Target, a MoaD family protein from Archaeoglobaceae: MIKVKFPSVFTQITKERKVEVENVKTVKELLDKLFERYPQLKERLIKDGEVTPFINIFVNGEDIRHLKGLDTELKDGDEVTFIPAISGG

Starting antibody Fv: VH: EVQLLESGPGLVKPSQTLSLTCTVSGGSINWSNYIWSWIRQHPGKGLEWIGYIYGGTKTNYNPSLKSRVAMSVDTSKNQFSLTLSSVTAADTAVYYCARLQRMDLYIDIWGQGTLVTVSS VL: DIQMTQSPSSLSASVGDRVTIACRASQSDYGGPNWYQQKPGKAPKLLIYAISILQSGVPSRFSGSGSGTDFTLTISSVRPEDFATYFCQQFTGSSATFGQGTKVDIK

Folding the sequences together gives this model.
């Protein structure tokens, strides 16, 4: 069971702030299941086949760019958080 | 409880630099869940975002002010600061510091505000 | 950047009236607005975030709703302490934009 937290910028897509997802072993598999449940989320997160730079993905508070990216392994009780990327203007 | 308090001169002459400091009490400016911001309100008018700073060094500024604005953090004093250069009478406003919740992007704490008047 | 347009710019209401304030976003991709109340001489105060979530301590007569680009703040039965200026606000990750405000006056 993986806990997922959504930021408010996804509120109109997910209608939910938190969900639980079962039977995923990697961040990639988690995203695939989330996109099945929330098709519009894929449009916000994927540009040209890649994750957009405008959102950061954290596993247990660690940015997946400092882990194995989409291949980052997930285990029961892990928490995945989507946080808006903040960039210069 | 966390509180924010603005300090600095209330009167600044045209062409000079406006400098303000926000002191954070009851919490830490280093808390990673928060973004620190300046907002101003011209007399009898609405709210205008000036900019924010997060992670101690990363800044975003309102494009209309970007060439004149700088923000910084002093972690040893638990403060963040605003400078606005080359001021004119159009910069007369109440200046607020504010804390934003990073994940959900709302302002949860405002300072009390400080009036800065730009006049000869 | 996103533009936030409020309407009306001002209104008059009697105690007990239902008040509605509209906020339109120029883009729908940013999750929807926050709402702030400001009384004269005071800093703004958060009422609602993420369209409809009441901040702790905010009375239940305040509610937020909307979807897409069109959002509403509602006061179901206005009280004397609710006469104030209300702002919607959206943060895009790179900028923040406030609506121009709606002043609610006693009739």
């Amino acid at each position: 069971m993986i806990k997922v937290k959504f930021p408010s910028v996804f509120t109109q897509i997910t209608k939910e702030r938190k969900v639980e997802v079962e039977n995923v072993k990697t961040v990639k598999e988690l995203l695939d299941k989330l996109f099945e449940r929330y098709p519009q989320l894929k449009e916000r997160l994927i540009k040209d086949g890649e994750v957009t730079p405008f959102i950061n993905i954290f596993v247990n508070g660690e940015d997946i760019r400092h882990l194995k990216g989409l291949d980052t392994e997930l285990k029961d009780g892990d928490e995945v958080t989507f946080i808006p990327a903040i960039s210069g203007g | 409880e966390v509180q924010l308090l603005e300090s600095g001169p209330g009167l600044v002459k045209p062409s000079q630099t406006l400098s303000l400091t926000c002191t954070v009490s009851g919490g830490s400016i280093n808390w990673s869940n928060y973004i620190w911001s300046w907002i101003r309100q011209h007399p009898g008018k609405g709210l205008e975002w000036i900019g924010y700073i997060y992670g101690g060094t990363k800044t975003n500024y309102n494009p209309s002010l970007k060439s004149r604005v700088a923000m910084s953090v002093d972690t040893s004093k638990n403060q963040f600061s605003l400078t606005l250069s080359s001021v004119t009478a159009a910069d007369t406003a109440v200046y607020y510091c504010a804390r934003l919740q990073r994940m959900d992007l709302y302002i949860d704490i405002w300072g009390q505000g400080t009036l800065v008047t730009v006049s000869s | 950047d996103i533009q936030m347009t409020q309407s009306p710019s001002s209104l008059s209401a009697s105690v007990g009236d239902r008040v509605t304030i509209a906020c339109r976003a120029s883009q729908s991709d940013y999750g929807g607005p926050n709402w702030y109340q400001q009384k004269p001489g005071k800093a703004p105060k958060l009422l609602i975030y993420a369209i409809s979530i009441l901040q702790s301590g905010v009375p239940s007569r305040f509610s937020g709703s909307g979807s897409g680009t069109d959002f509403t703040l509602t006061i179901s039965s206005v009280r004397p302490e609710d006469f104030a200026t209300y702002f919607c606000q959206q943060f895009t990750g790179s900028s923040a934009t406030f609506g121009q405000g709606t002043k609610v006056d006693i009739k």

The site spanned the target's N-terminal region (K5 to R17), a patch around R44 and F54, and the C-terminal strand and tail (T81 to G88). At the start, CDR-H3 lay across the N-terminal region and the C-terminal strand, CDR-H1 and CDR-H2 held the tail around I86, and VL reached S8, Q12 and R44.

All structures were modeled, so every binding effect here is a prediction, not a measurement. Numbering is sequential along each chain. Binder residues are marked VH or VL, and unmarked residues belong to the target.

## Step 1: VH T59→H, R102→S, D104→Y and VL A50→H

The predicted outcome of these four mutations was a large loss of binding. The variant could not be placed reliably on the target. In the incumbent, VH D104 formed a salt bridge with R17 and hydrogen bonds with S8, VH R102 rested against I83, VL A50 met S8, and VH T59 only grazed G88. Tyrosine cannot keep that salt bridge, a plausible cost, but no mutation was tested alone. The starting design stayed.

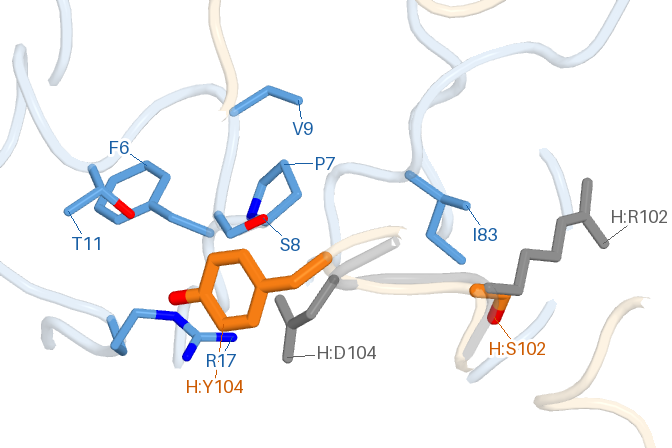
VH D104→Y and R102→S overlaid on the earlier pose near S8, R17 and I83, with old side chains gray, new ones orange and target residues blue. The close-ups each come from a single predicted structure, whose polar contacts are dashed; a bond that most other predictions lack is treated as absent in the text.

## Step 2: VH Y52→E, Y54→F and VL D29→T, A50→V

In this variant, predicted recognition of the target was far poorer, with no dependable pose. Both CDR-H2 tyrosines had leaned on I86, and VH Y54 had also hydrogen-bonded to its backbone. VL D29 had bonded to R44 through its own backbone, and VL A50 had touched S8. Putting a charge beside the hydrophobic I86 and removing a hydroxyl may both have hurt. All four mutations were dropped.

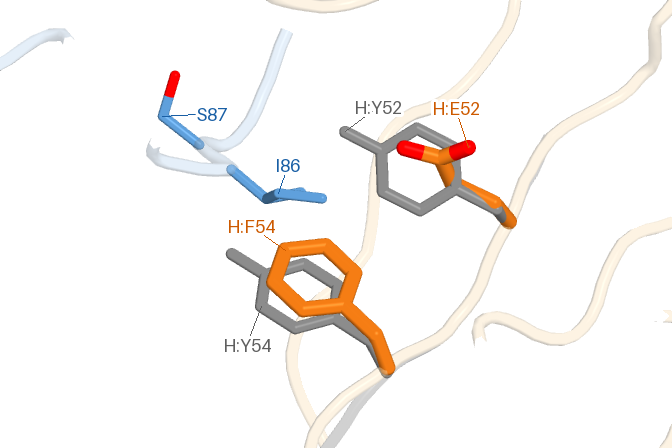
VH Y54→F and Y52→E overlaid on the earlier pose beside I86 and S87.

## Step 3: VH M103→V

Our calculations indicated that VH M103→V disfavored complex formation. The methionine in CDR-H3 had stretched across K5, F6, P7 and T81, whereas the valine variant gave no trustworthy pose. A short, branched side chain probably could not cover the same surface, and methionine was retained.

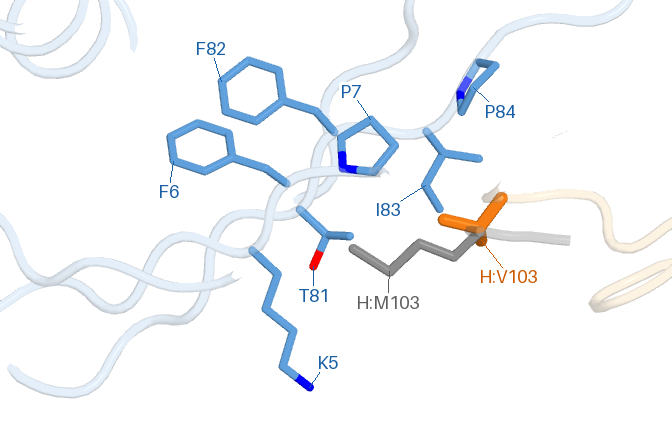
VH M103→V with K5, F6, P7 and T81.

## Step 4: VL G31→Y

The modeled complex suggested that VL G31→Y tightened binding relative to the incumbent. This CDR-L1 glycine had only skimmed S8, V9 and Q12. Tyrosine settled against V9 and P84 and hydrogen-bonded to the F54 backbone, apparently filling unused hydrophobic space while anchoring its polar tip. Hydrogen bonds also appeared from VH R102 to the P84 backbone and from the VL Y30 backbone to R44. The variant became the incumbent.

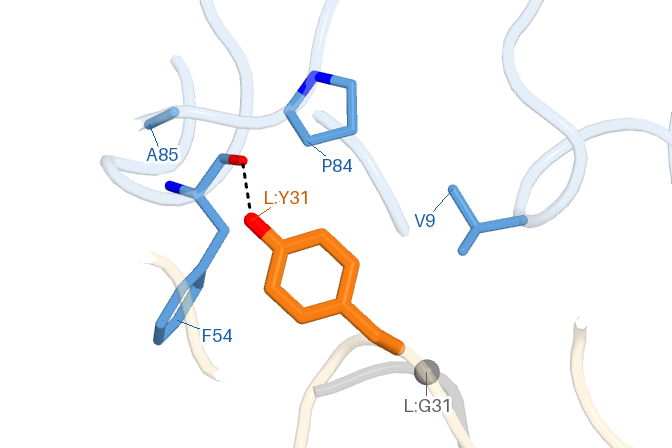
VL G31→Y near V9, F54 and P84, with the old binder overlaid on the new pose.

## Step 5: VH Y52→G

For VH Y52→G, the computed binding call was weaker than the incumbent. The tyrosine had pressed against I86, and glycine made no lasting contact. VH N60 moved against I86 and VL A50 against V9, but VH R102 lost its hold on P84 and I86, and VL Y30 lost a bond to the R44 backbone. The ring therefore seemed to steady the wider interface, and it stayed.

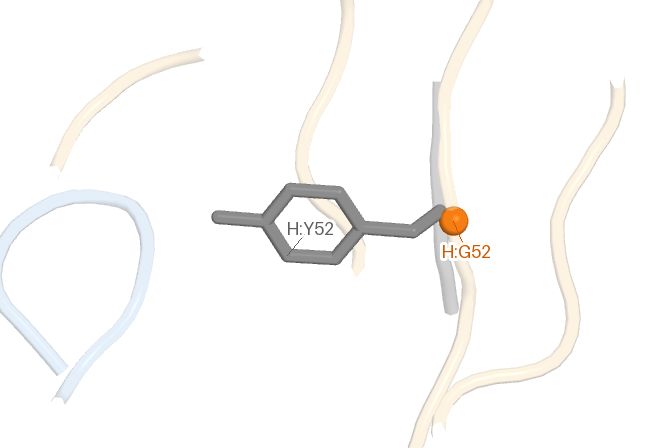
VH Y52→G, with the old binder overlaid on the new pose and no target residue close enough to draw.

## Step 6: VL I53→L

With VL I53→L, the predicted interaction was reinforced. Isoleucine at this CDR-L2 position had scarcely reached S8 and T11, while leucine sat against S8. Leucine branches farther from the backbone, which may have suited the gap beside this small helical residue. The mutation was carried forward.

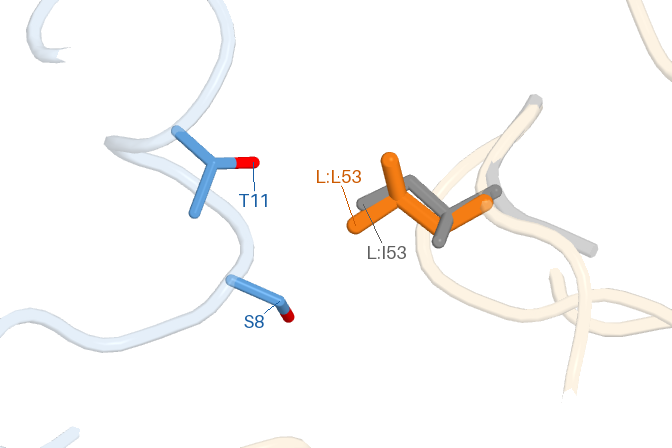
VL I53→L beside S8 and T11.

## Step 7: VH L105→M

The outcome of VH L105→M was a large predicted loss of binding. The CDR-H3 leucine had rested on P84, and no reliable pose emerged with methionine. Both are hydrophobic, so leucine's compact, forked shape probably mattered, although the contacts did not explain so large an effect. Leucine was kept.

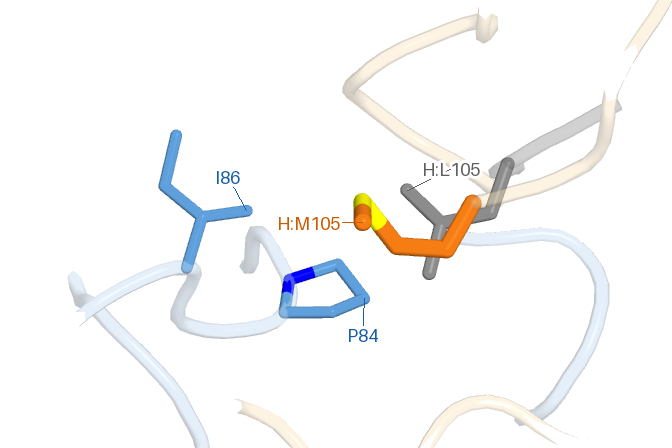
VH L105→M beside P84 and I86.

## Step 8: VH S32→R, I35→Y and VL Y30→F, I51→T

In this variant, modeled recognition of the target was better. In CDR-H1, VH Y35 covered S87 as well as I86, which the isoleucine had already touched. VL F30 kept the tyrosine's packing against R44, T52, F54 and I55 and added V9, but lost the bond to the R44 backbone. VH R32 came just within reach of G61, and VL position 51 stayed out of steady contact.

Around I86, VH Y52 gained a backbone hydrogen bond and VH L105 and VL Y31 gained packing. VH Y54 lost its packing there, and VH R102 let go of both I86 and P84. A better enclosure of the tail may explain the gain, but no single mutation could be credited. All four entered the incumbent.

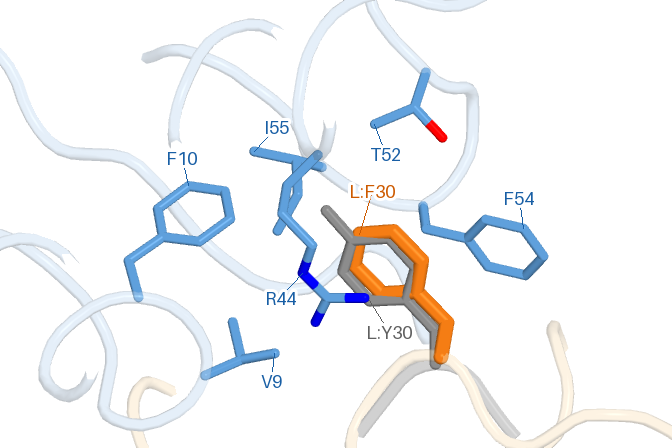
VL Y30→F among V9, R44, T52, F54 and I55.

## Step 9: VH N60→Y

Our calculations indicated that VH N60→Y was roughly neutral toward complex formation. The CDR-H2 asparagine had hydrogen-bonded to the I86 backbone, while tyrosine lay against S87 instead. One contact seemingly offset the other, and asparagine stayed.

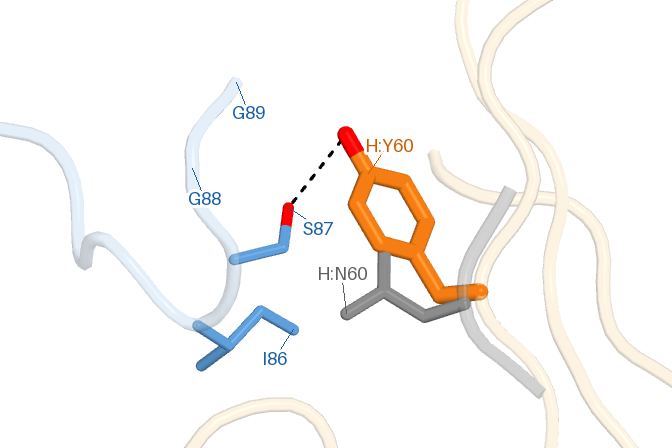
VH N60→Y beside I86, S87 and G88.

## Step 10: VL S52→D

The modeled complex suggested that VL S52→D loosened binding. The CDR-L2 serine had only brushed Q12, and aspartate formed a hydrogen bond to it, so the contacts alone did not explain the loss. One bond to a neutral partner may not have repaid the cost of stripping water from a carboxylate. The mutation was dropped.

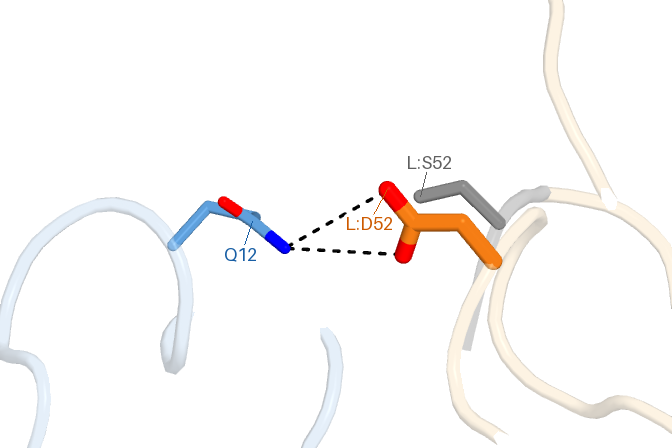
VL S52→D beside Q12.

## Step 11: VL G93→H

For VL G93→H, the predicted binding call was essentially unchanged. The CDR-L3 glycine had hardly met A85 and I86. Histidine bonded to the A85 backbone and made a backbone-to-backbone bond with S87. These bonds may merely have replaced ones to water, and glycine was retained.

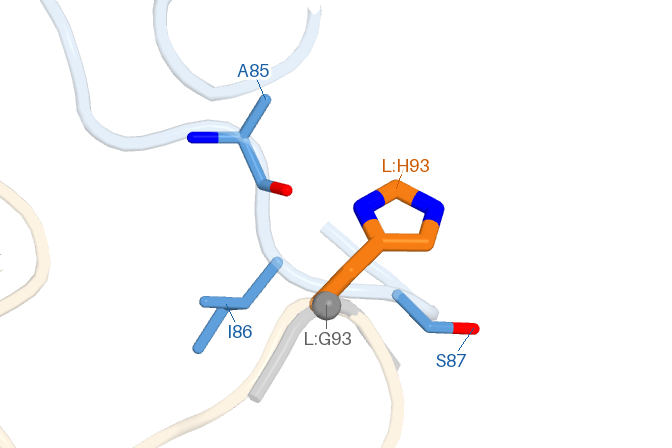
VL G93→H near A85, I86 and S87.

## Step 12: VH T59→A

VH T59→A left the modeled interaction largely undisturbed. Neither side chain at this CDR-H2 position contacted the target consistently, so there was apparently little to lose or gain. The incumbent stood.

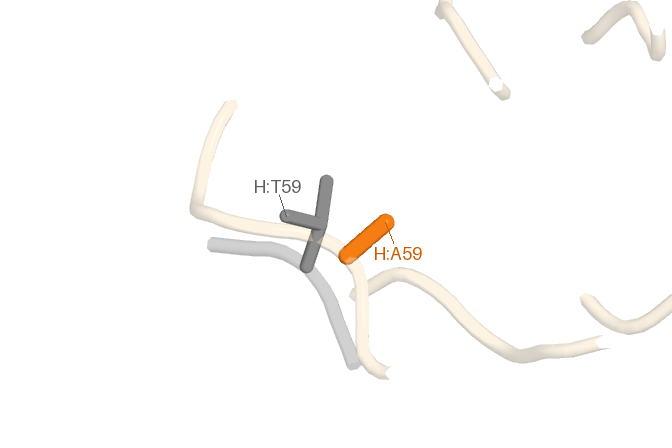
VH T59→A, with no target residue close enough to draw.

## Step 13: VL F30→Y

The predicted outcome of VL F30→Y was no real change in binding. Both rings lay against V9, R44, T52, F54 and I55, and tyrosine restored the bond to the R44 backbone. The hydroxyl thus seemed optional, which suggested that the gain in step 8 came from the other mutations. Phenylalanine stayed.

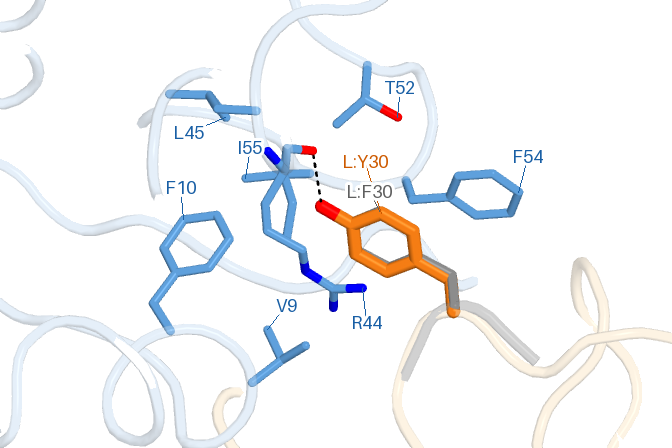
VL F30→Y among V9, R44, T52, F54 and I55.

## Step 14: VH D104→S, L105→I and VL L53→V, G93→L

In this variant, computed recognition of the target was far poorer, and no credible pose was found. In the incumbent, VH D104 engaged S8 and R17, VH L105 lay on P84 and I86, VL L53 met S8, and VL G93 skirted A85 and I86. The loss echoed steps 1 and 7, which also replaced VH D104 or L105, but the four effects could not be separated. None was kept.

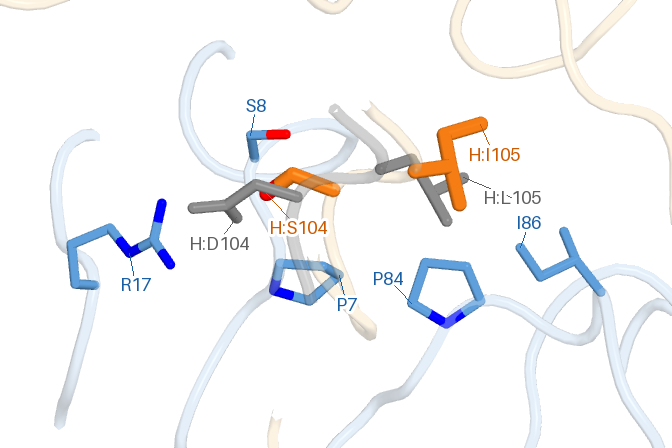
VH D104→S and L105→I overlaid on the earlier pose near S8, R17, P84 and I86.

## Step 15: VH K58→T

Our calculations indicated that VH K58→T made little difference to complex formation. Lysine and threonine both only grazed S87 from CDR-H2, so neither length nor charge appeared important there. Lysine remained.

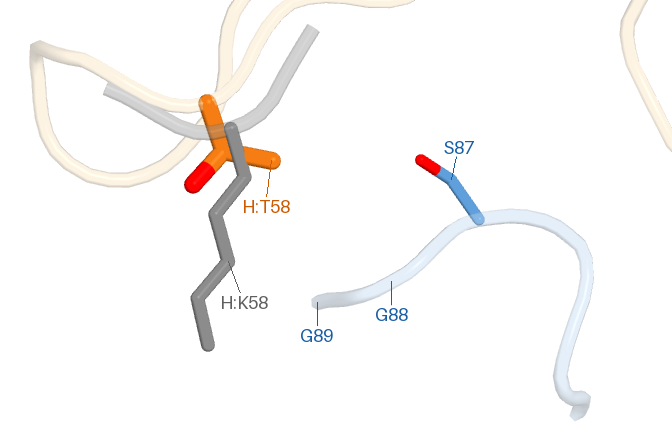
VH K58→T near S87, G88 and G89.

## The resulting design

The best design overall came from step 8: VH: EVQLLESGPGLVKPSQTLSLTCTVSGGSINWRNYYWSWIRQHPGKGLEWIGYIYGGTKTNYNPSLKSRVAMSVDTSKNQFSLTLSSVTAADTAVYYCARLQRMDLYIDIWGQGTLVTVSS VL: DIQMTQSPSSLSASVGDRVTIACRASQSDFYGPNWYQQKPGKAPKLLIYATSLLQSGVPSRFSGSGSGTDFTLTISSVRPEDFATYFCQQFTGSSATFGQGTKVDIK

It carried VH S32→R and I35→Y with VL Y30→F, G31→Y, I51→T and I53→L. Its modeled interface was confident, and its predicted binding was far better than at the start.

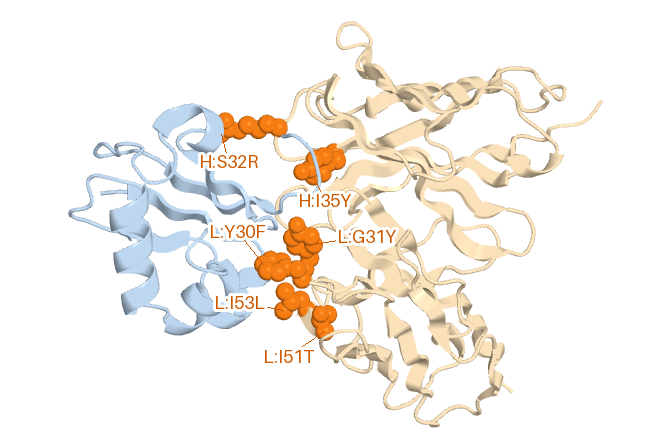
The whole final complex, with the target pale blue, the binder pale orange and side chains that differ from the start as orange spheres.

## What the target wanted

The predictions favored a hydrophobic, largely aromatic enclosure of P84 and I86, built from VH Y35, Y52 and L105 and VL Y31 and F91, with hydrogen bonds to the tail's backbone. They favored tyrosine at VL 31, either phenylalanine or tyrosine at VL 30 for the patch around F54, and leucine at VL 53 against S8. In CDR-H3 they favored a long methionine at VH 103 over K5 to P7 and leucine at VH 105. Aspartate at VH 104 paired with R17, though it was only ever replaced alongside other mutations.

The predictions argued against shortening VH M103, removing the VH Y52 ring, replacing VH L105 even with a similar residue, and placing aspartate at VL 52. Single mutations at VH 58, 59 and 60 and VL 93 changed little, and extra hydrogen bonds did not by themselves improve predicted binding.